Q: The target is an Lrp/AsnC family transcriptional regulator from Alphaproteobacteria: MIKGIIEGYSLRLTPSYSENQVQAHLLVTLGPKYTASVQSLLRRIPEVRTIYSVSGNFDMIVMVEACSIKRLDAVIDEVGALDGVERTLSSLFLSTRLNR

The starting nanobody, numbered sequentially along its chain, is: QVQLQESGGGLVQAGGSLRLSCAASGITFRGNYIAWYRQTPGKQRERIAIILRLGRISYVDSVKGRFTISRDDAKNTMYLQMNSLIPEDTAVYYCNLKERAGPYSENFWGRGTQVTVSS

Here is the predicted structure of the unmutated complex.
């Protein structure tokens, strides 16, 4: 039995598609014991691309990409409305200054 | 100062109805997320009904078909109509508002109102 030789597939997006996306990160504070449930809910949102657990004043950084500013704003609203999310702080990415 | 004040709780027999109200001052329900939560002693608060900013409404399964959340923007008041009450609905009920202010969002909570359903 061949096990796990191919873990999965991902799409490599064309540069023009990626350049048309708007991006933000959300700093997220959770209520007690909500980490697993909020992560599960976040995975259902297509525009949520990456979730980091972080230390400090926030519990997570949630990276989002959307096809427009209007859609990005709706995603930020959706994340903020999730049960267990206490506070969010969002920042829109303007440009990449360094990418190693 | 933001204040949320619940009213309409009390004692009711099983099968009966109650209507909860939440009045807001210092903030408006229009344009914000609003929800009803409930909590029994020793348990985590449970969100039972929500109105999203664009008006979509969602309920947990245990109250679907029995409870109705609504909003009157002119009175800056949110309601929860509770029908066909059962003893398991006994809890403190809380009004909740999530405000979106630019890049920030934050929850506001009422003090709660007791609902007791006798068998």
């Amino acid at each position: 039995m061949i096990k796990g030789i191919i873990e999965g597939y991902s799409l490599r997006l064309t540069p023009s598609y990626s350049e048309n996306q708007v991006q933000a990160h959300l700093l997220v504070t959770l209520g007690p014991k909500y980490t697993a449930s909020v992560q599960s809910l976040l995975r259902r949102i297509p525009e949520v691309r990456t979730i980091y657990s972080v230390s400090g004043n926030f519990d997570m950084i949630v990276m989002v990409e959307a096809c427009s500013i209007k859609r990005l704003d709706a995603v930020i609203d959706e994340v903020g409305a999730l049960d267990g999310v206490e506070r969010t702080l969002s920042s829109l990415f303007l440009s990449t200054r360094l990418n190693r | 100062q933001v204040q949320l004040q619940e009213s309409g709780g009390g004692l009711v027999q099983a099968g009966g109805s109650l209507r909860l109200s939440c009045a807001a001052s210092g903030i408006t329900f229009r344009g914000n997320y609003i929800a009803w939560y409930r909590q029994t002693p020793g348990k985590q608060r449970e969100r039972i009904a929500i109105i999203l900013r664009l008006g979509r409404i969602s309920y947990v399964d245990s109250v679907k078909g029995r409870f109705t959340i609504s909003r009157d923007d002119a009175k800056n008041t949110m309601y929860l109509q509770m029908n066909s009450l059962i003893p398991e609905d006994t809890a403190v009920y809380y009004c909740n508002l999530k405000e979106r202010a630019g890049p920030y969002s934050e929850n506001f909570w009422g003090r709660g109102t007791q609902v007791t359903v006798s068998s």

A: Every structure and binding outcome here is predicted by computation rather than measured.

Q: What is the expected binding outcome of p.Ser105Trp, in the binder's CDR3?

A: Ser105 has no reliable contacts, since the starting design has no settled pose. Predicted binding is about unchanged, so the parent sequence stays. Tryptophan lies against target Asp77, Gly80, Ala81 and Thr88 and pairs backbones with Thr88, without evident benefit.

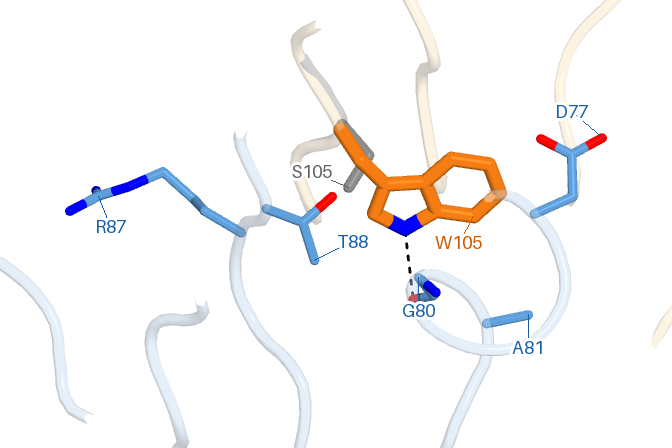
p.Ser105Trp near target Asp77, Gly80 and Thr88, with the old side chain gray, the new one orange and target residues blue. Dashes in these pictures mark polar contacts in a single prediction; only those that persist from model to model count as bonds in the text.

Q: What does p.Arg100Tyr, also in CDR3, do to predicted affinity?

A: Arg100 has no assignable partner either. The change leaves predicted affinity about where it is and is dropped. The binder's placement remains uncertain.

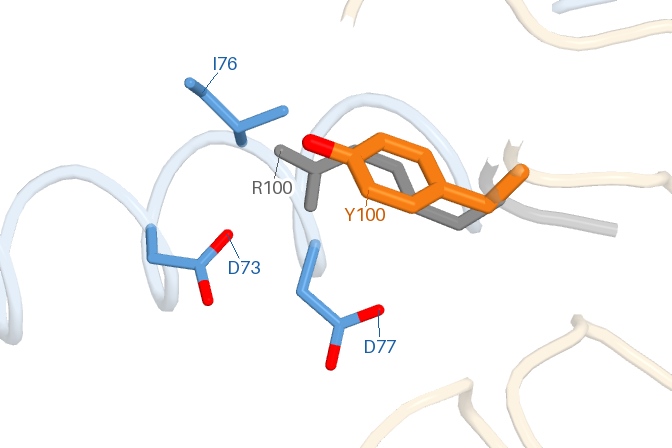
p.Arg100Tyr with target Asp73, Ile76 and Asp77.

Q: Is p.Ser105Leu, at that same unplaced serine, expected to be favourable for binding?

A: Yes, it is predicted to be favourable, and this becomes the parent sequence. Leucine rests on target Gly80, Arg87 and Thr88, with a backbone hydrogen bond to Thr88. A medium-sized nonpolar side chain may seat this backbone pairing better than small serine or bulky tryptophan.

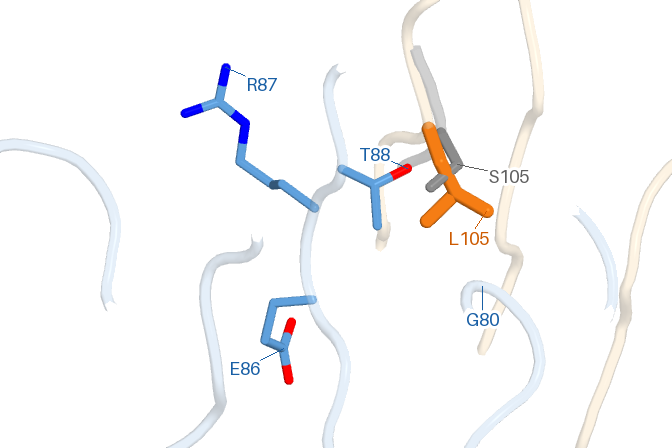
p.Ser105Leu with target Gly80, Arg87 and Thr88.

Q: Arg53 in CDR2 packs against target Asp77 and forms a salt bridge with it. Is p.Arg53Pro an upgrade or a downgrade?

A: A large predicted downgrade. The binder no longer docks convincingly, perhaps because proline removes the charge pair and constrains the loop.

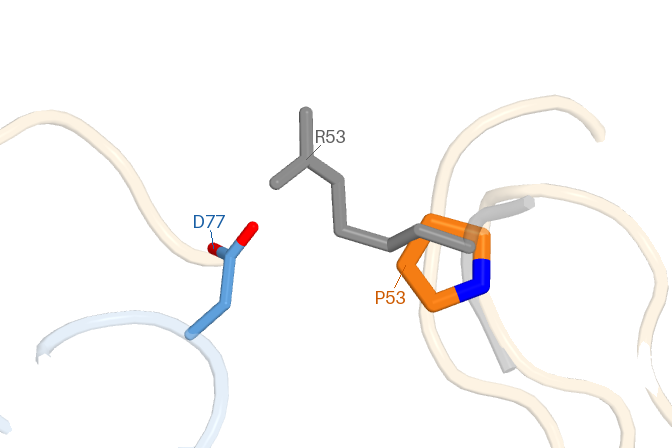
p.Arg53Pro laid onto the parent's pose, with target Asp77.

Q: Pro103 in CDR3 touches target Leu89 and hydrogen-bonds through its backbone to Ser90. True or false: with p.Pro103Gly, the binder is no longer expected to bind as well as the parent sequence.

A: True, it is predicted to bind less well. Glycine keeps the Ser90 bonds but loses Leu89. Binder Lys98 also loses bonds to target Gly80 and Leu82, and binder Glu106 its salt bridge to target Arg87, suggesting a looser loop.

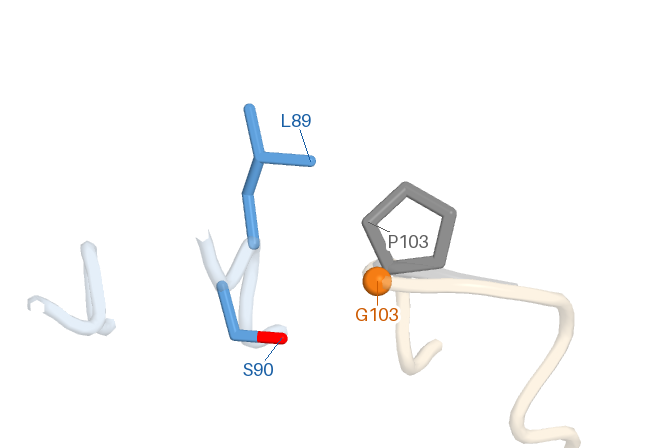
p.Pro103Gly with target Leu89 and Ser90.

Q: What is the expected outcome of p.Arg53Ala + p.Pro103Thr, replacing those same partners of target Asp77, Leu89 and Ser90?

A: Predicted binding is greatly diminished. No dependable pose remains. Losing either the salt bridge or the rigid proline could be responsible, and this step cannot separate them.

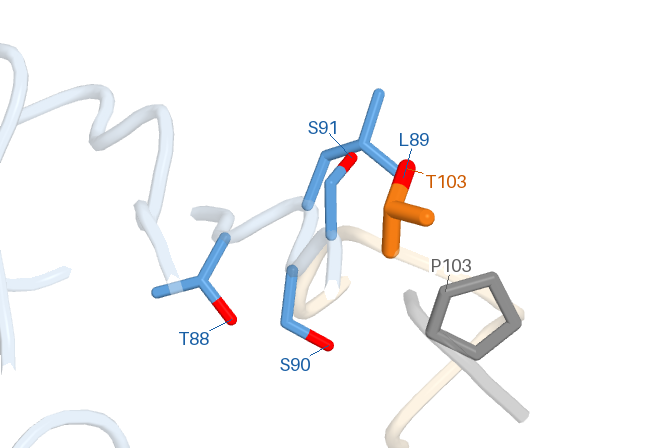
p.Pro103Thr laid onto the parent's pose, with target Thr88 through Ser91.

Q: With binder Pro103 on target Leu89 and binder Glu106 paired with target Arg87, what does p.Pro103Val + p.Glu106Met do to modelled affinity?

A: It reduces predicted affinity. Valine keeps the Leu89 contact and backbone pairing with Ser90, while methionine only grazes target Glu86 and Arg87. The cost may come from lost charge, lost rigidity or both.

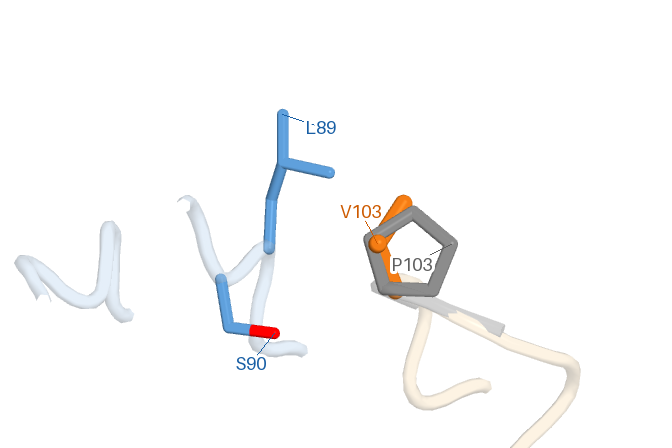
p.Pro103Val with target Leu89 and Ser90.

Q: Tyr33 in CDR1 hydrogen-bonds to target Asp77 and lies against it and Ala81. Is p.Tyr33Trp favourable?

A: Yes, favourable in the prediction, and it is carried forward. Tryptophan covers both residues without those hydrogen bonds, and binder Arg53 stops packing against Asp77. The broader ring plausibly fits this helix surface well enough to outweigh the losses.

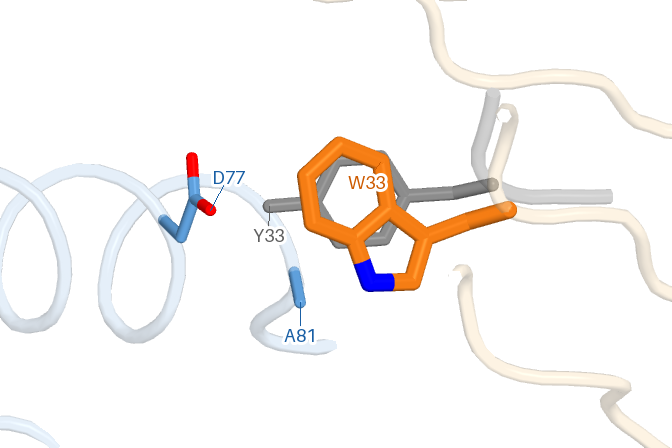
p.Tyr33Trp with target Asp77 and Ala81.

Q: Binder Leu105 now touches target Gly80 and pairs with Thr88, while binder Glu106 leans on target Arg87. Is p.Leu105Gln + p.Glu106Tyr an upgrade or a downgrade?

A: A large computed downgrade. Both new residues keep those contacts, though binder Asn107 trades its bonds to the backbone of target Val85 and Glu86 for one to the Glu86 side chain. Polar glutamine may suit the spot poorly, but the contacts hardly explain so large a drop.

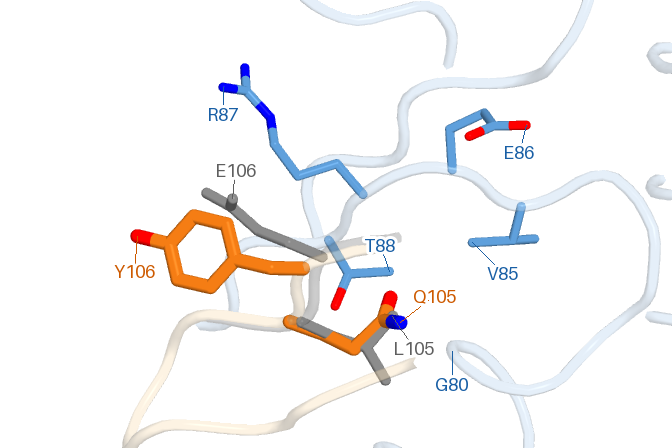
p.Leu105Gln + p.Glu106Tyr with target Gly80, Arg87 and Thr88.

Q: True or false: with p.Phe29Leu + p.Lys98His + p.Pro103Gly + p.Leu105Ser, the binder is no longer predicted to bind as well as the parent sequence.

A: Phe29 in CDR1 has no lasting contact, while Lys98 in CDR3 bonds to the backbone of target Gly80, Ala81, Leu82 and Val85. Binder Pro103 and Leu105 touch target Leu89 and Gly80 respectively. True, expected binding is weaker. Leu29 stays unengaged, and histidine touches target Asp77 and Gly80 without lysine's bonds. Gly103 and Ser105 keep their backbone pairing but lose the packing. Contacts also rearrange elsewhere, so no single change takes the blame.

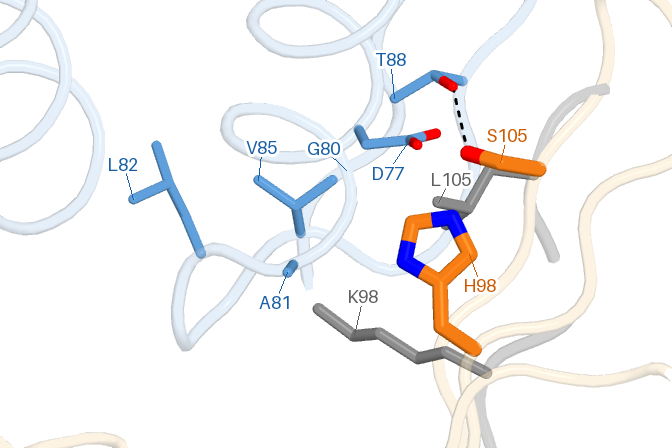
p.Lys98His + p.Leu105Ser with target Asp77, Gly80, Val85 and Thr88.

Q: What is the expected outcome of p.Lys98Arg alone, given lysine's backbone partners and its packing against target Gly80 and Ala81?

A: Predicted binding is diminished. Arginine keeps the hydrogen bonds but loses the Gly80 packing, and binder Trp109 loses its bond to target Glu86. A positive charge suits the exposed carbonyls at a helix end, but the larger group may fit less neatly in this parent sequence.

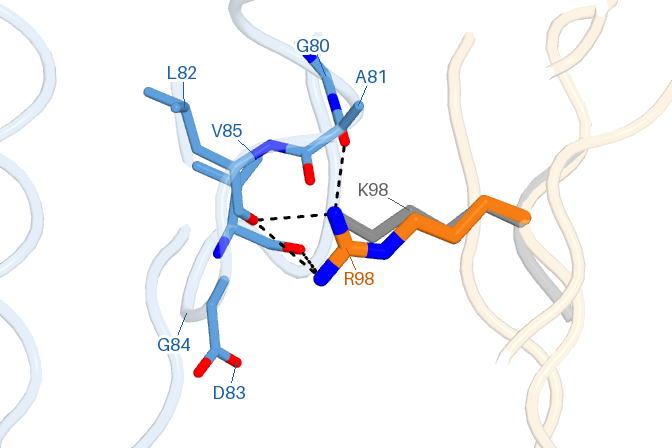
p.Lys98Arg with target Gly80 through Val85.

Q: What does p.Leu52Tyr + p.Leu54Ser + p.Ser58Lys + p.Lys98Arg do to computed affinity?

A: The three old CDR2 residues make no consistent contact, while Lys98 holds the helix end. The combination raises predicted affinity, and all four changes enter the parent sequence. Tyr52 reaches target Ala81, Ser54 and Lys58 find no regular partner, and Arg98 bonds to the backbone of target Ala81, Leu82 and Val85. Since arginine alone is unfavourable, the gain probably depends on CDR2.

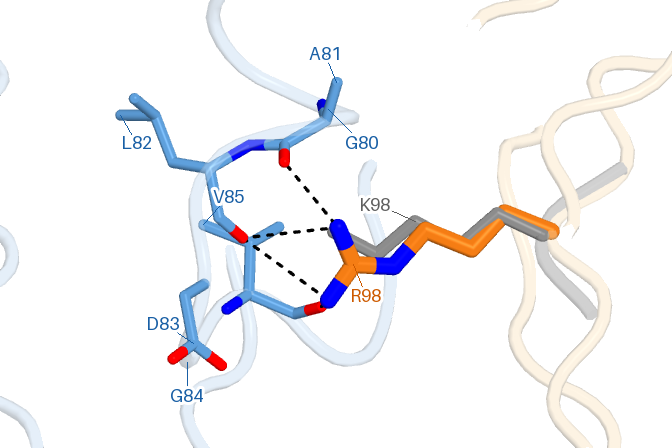
p.Lys98Arg in the combined variant, with target Gly80 through Val85.

Q: Binder Pro103 still sits on target Leu89 and bonds to Ser90. Is p.Pro103Glu favourable?

A: No, it is modelled as unfavourable. Glutamate keeps the bonds but packs against Ser90 instead of Leu89, and binder Arg100 loses its packing on target Asp77. Proline seems to supply a mix of rigidity and nonpolar contact that its replacements lack.

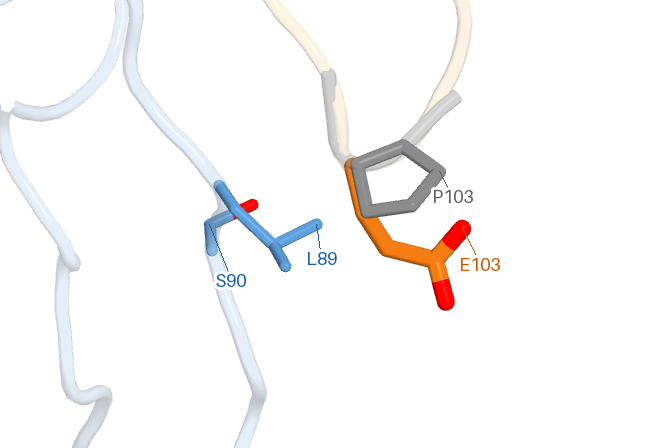
p.Pro103Glu with target Leu89 and Ser90.

Q: Binder Arg100 now forms salt bridges with target Asp73 and Asp77, bonds to the Asp73 backbone and packs against Ile76 and Asp77. Is p.Arg100Tyr an upgrade or a downgrade here?

A: A large predicted downgrade. The pose becomes uncertain, probably because neutral tyrosine cannot pair with these acids. The same change makes little difference in the starting design, which has no settled interface to lose.

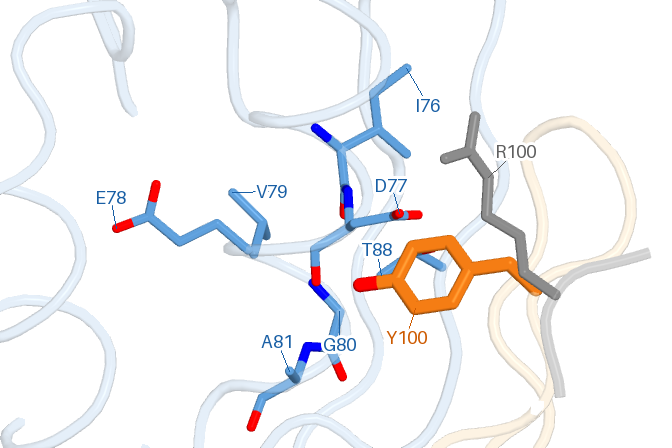
p.Arg100Tyr laid onto the parent's pose, with target Ile76, Asp77 and Gly80.

Q: True or false: p.Arg100Lys, which keeps a positive charge by those aspartates, is expected to weaken binding.

A: True, predicted binding is much weaker. Lysine retains the salt bridges but not the packing or backbone bond. Binder Trp33 also loses target Ala81, and binder Gln44 loses target Pro32 and Tyr34, although binder Arg45 gains a salt bridge to target Asp83. Charge alone appears insufficient in this pose.

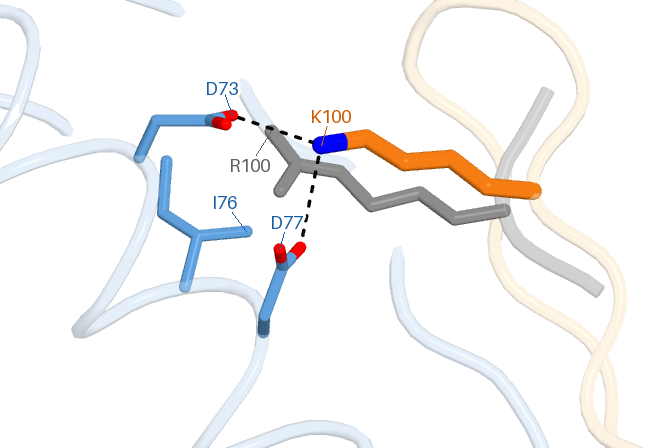
p.Arg100Lys with target Asp73, Ile76 and Asp77.

Q: Binder Tyr52 rests on target Ala81. What is the expected outcome of reverting it with p.Tyr52Leu?

A: Modelled binding is greatly diminished. Leucine makes no stable contact. This step isolates tyrosine's value, which likely comes from its ring reaching the small, nonpolar alanine.

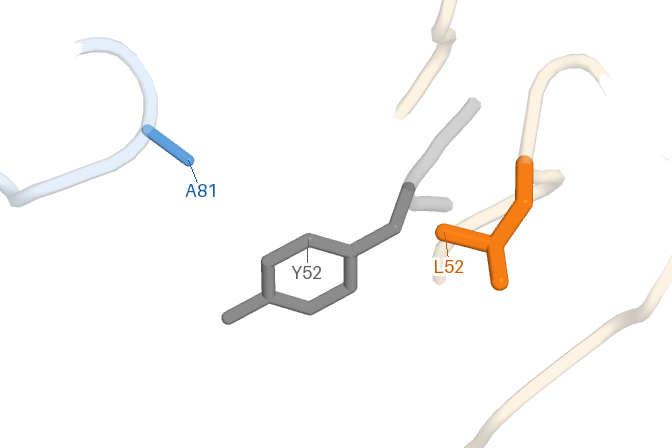
p.Tyr52Leu with target Ala81.

Q: Asn107 in CDR3 bonds to the backbone of target Val85 and Glu86 and packs against Glu86. What does p.Asn107Asp do to expected affinity?

A: It raises predicted affinity and joins the parent sequence. Aspartate itself holds no target residue, and the pose shifts. Binder Trp33 gains hydrogen bonds to target Asp77 and packing on Gly80, while binder Gln44 and Arg45 lose contacts around target Pro32 and Tyr34. Repulsion from Glu86 might encourage the shift, so the benefit looks indirect.

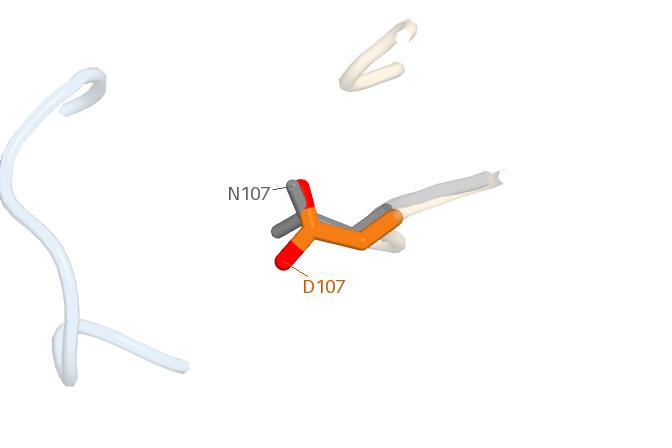
p.Asn107Asp with the old binder laid onto the new pose and no target residue near enough to draw.

Q: In this pose, binder Arg100 hydrogen-bonds to target Thr88, and binder Glu106 has no regular partner. Is p.Arg100Lys + p.Glu106Thr favourable?

A: Yes, it is predicted to be favourable, and both changes are kept. Lysine preserves the Thr88 bonds, threonine stays unengaged, and binder Leu105 gains contact with target Arg87. Lysine may be acceptable now because position 100 no longer bridges the aspartates, but neither change can be credited alone.

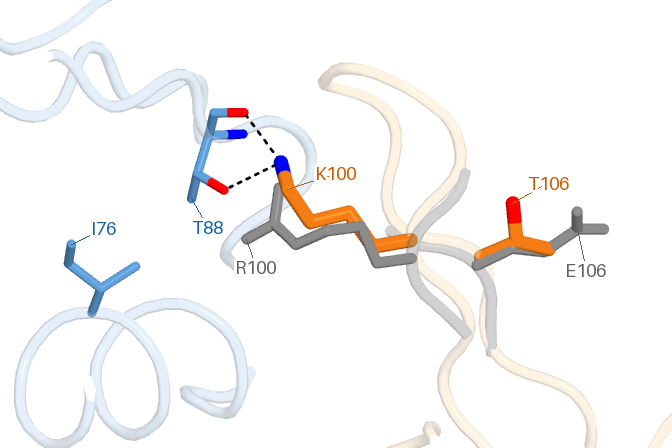
p.Arg100Lys + p.Glu106Thr with target Ile76 and Thr88.

Q: Binder Arg53 now bonds to target Asp77 only through its own backbone. Is p.Arg53Asn an upgrade or a downgrade?

A: A predicted downgrade. Asparagine keeps that bond, so the contacts do not explain the result. Losing a positive charge near an acidic helix may matter.

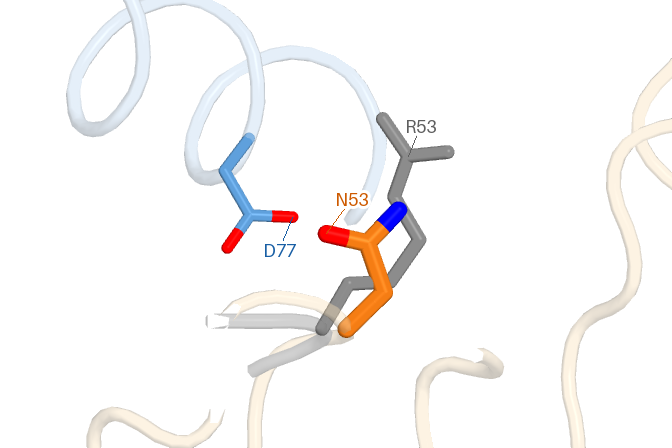
p.Arg53Asn with target Asp77.

Q: Which design is best overall?

A: It carries p.Tyr33Trp + p.Leu52Tyr + p.Leu54Ser + p.Ser58Lys + p.Lys98Arg + p.Arg100Lys + p.Ser105Leu + p.Glu106Thr + p.Asn107Asp. It has a confidently modelled interface and far better predicted binding than the start: QVQLQESGGGLVQAGGSLRLSCAASGITFRGNWIAWYRQTPGKQRERIAIIYRSGRIKYVDSVKGRFTISRDDAKNTMYLQMNSLIPEDTAVYYCNLREKAGPYLTDFWGRGTQVTVSS

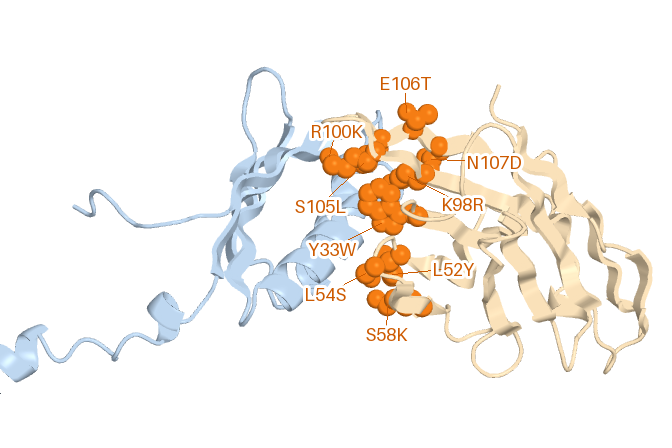
The whole final complex, with the target pale blue, the binder pale orange and side chains that differ from the start as orange spheres.

Q: What does this target want from a binder?

A: On the target helix from Asp77 to Ala81, the predictions favour broad aromatic rings, supplied by binder Trp33 and Tyr52, with polar and positive groups around them. Binder Arg53 and Ser54 bond to target Asp77, binder Lys58 pairs with target Glu78, and binder Arg98 bonds to the backbone of target Gly80 and Leu82. Ser54 and Lys58 are never tested alone. Framework Tyr37 and Arg47 add bonds to target Asp83 and Ala81 respectively.

Along the neighbouring strand, they favour backbone pairing by CDR3, with rigid Pro103 opposite target Thr88 and medium-sized, nonpolar Leu105 opposite target Glu86. Binder Tyr104 covers target Arg87. Binder position 100 prefers a long positive side chain, arginine or lysine depending on context, and position 107 prefers aspartate to asparagine despite its lack of contact.

The predictions argue against replacing binder Pro103, giving up the ring at 52 or removing the positive charge at 53 or 100. Less certainly, they also disfavour histidine at 98 and polar residues at 105.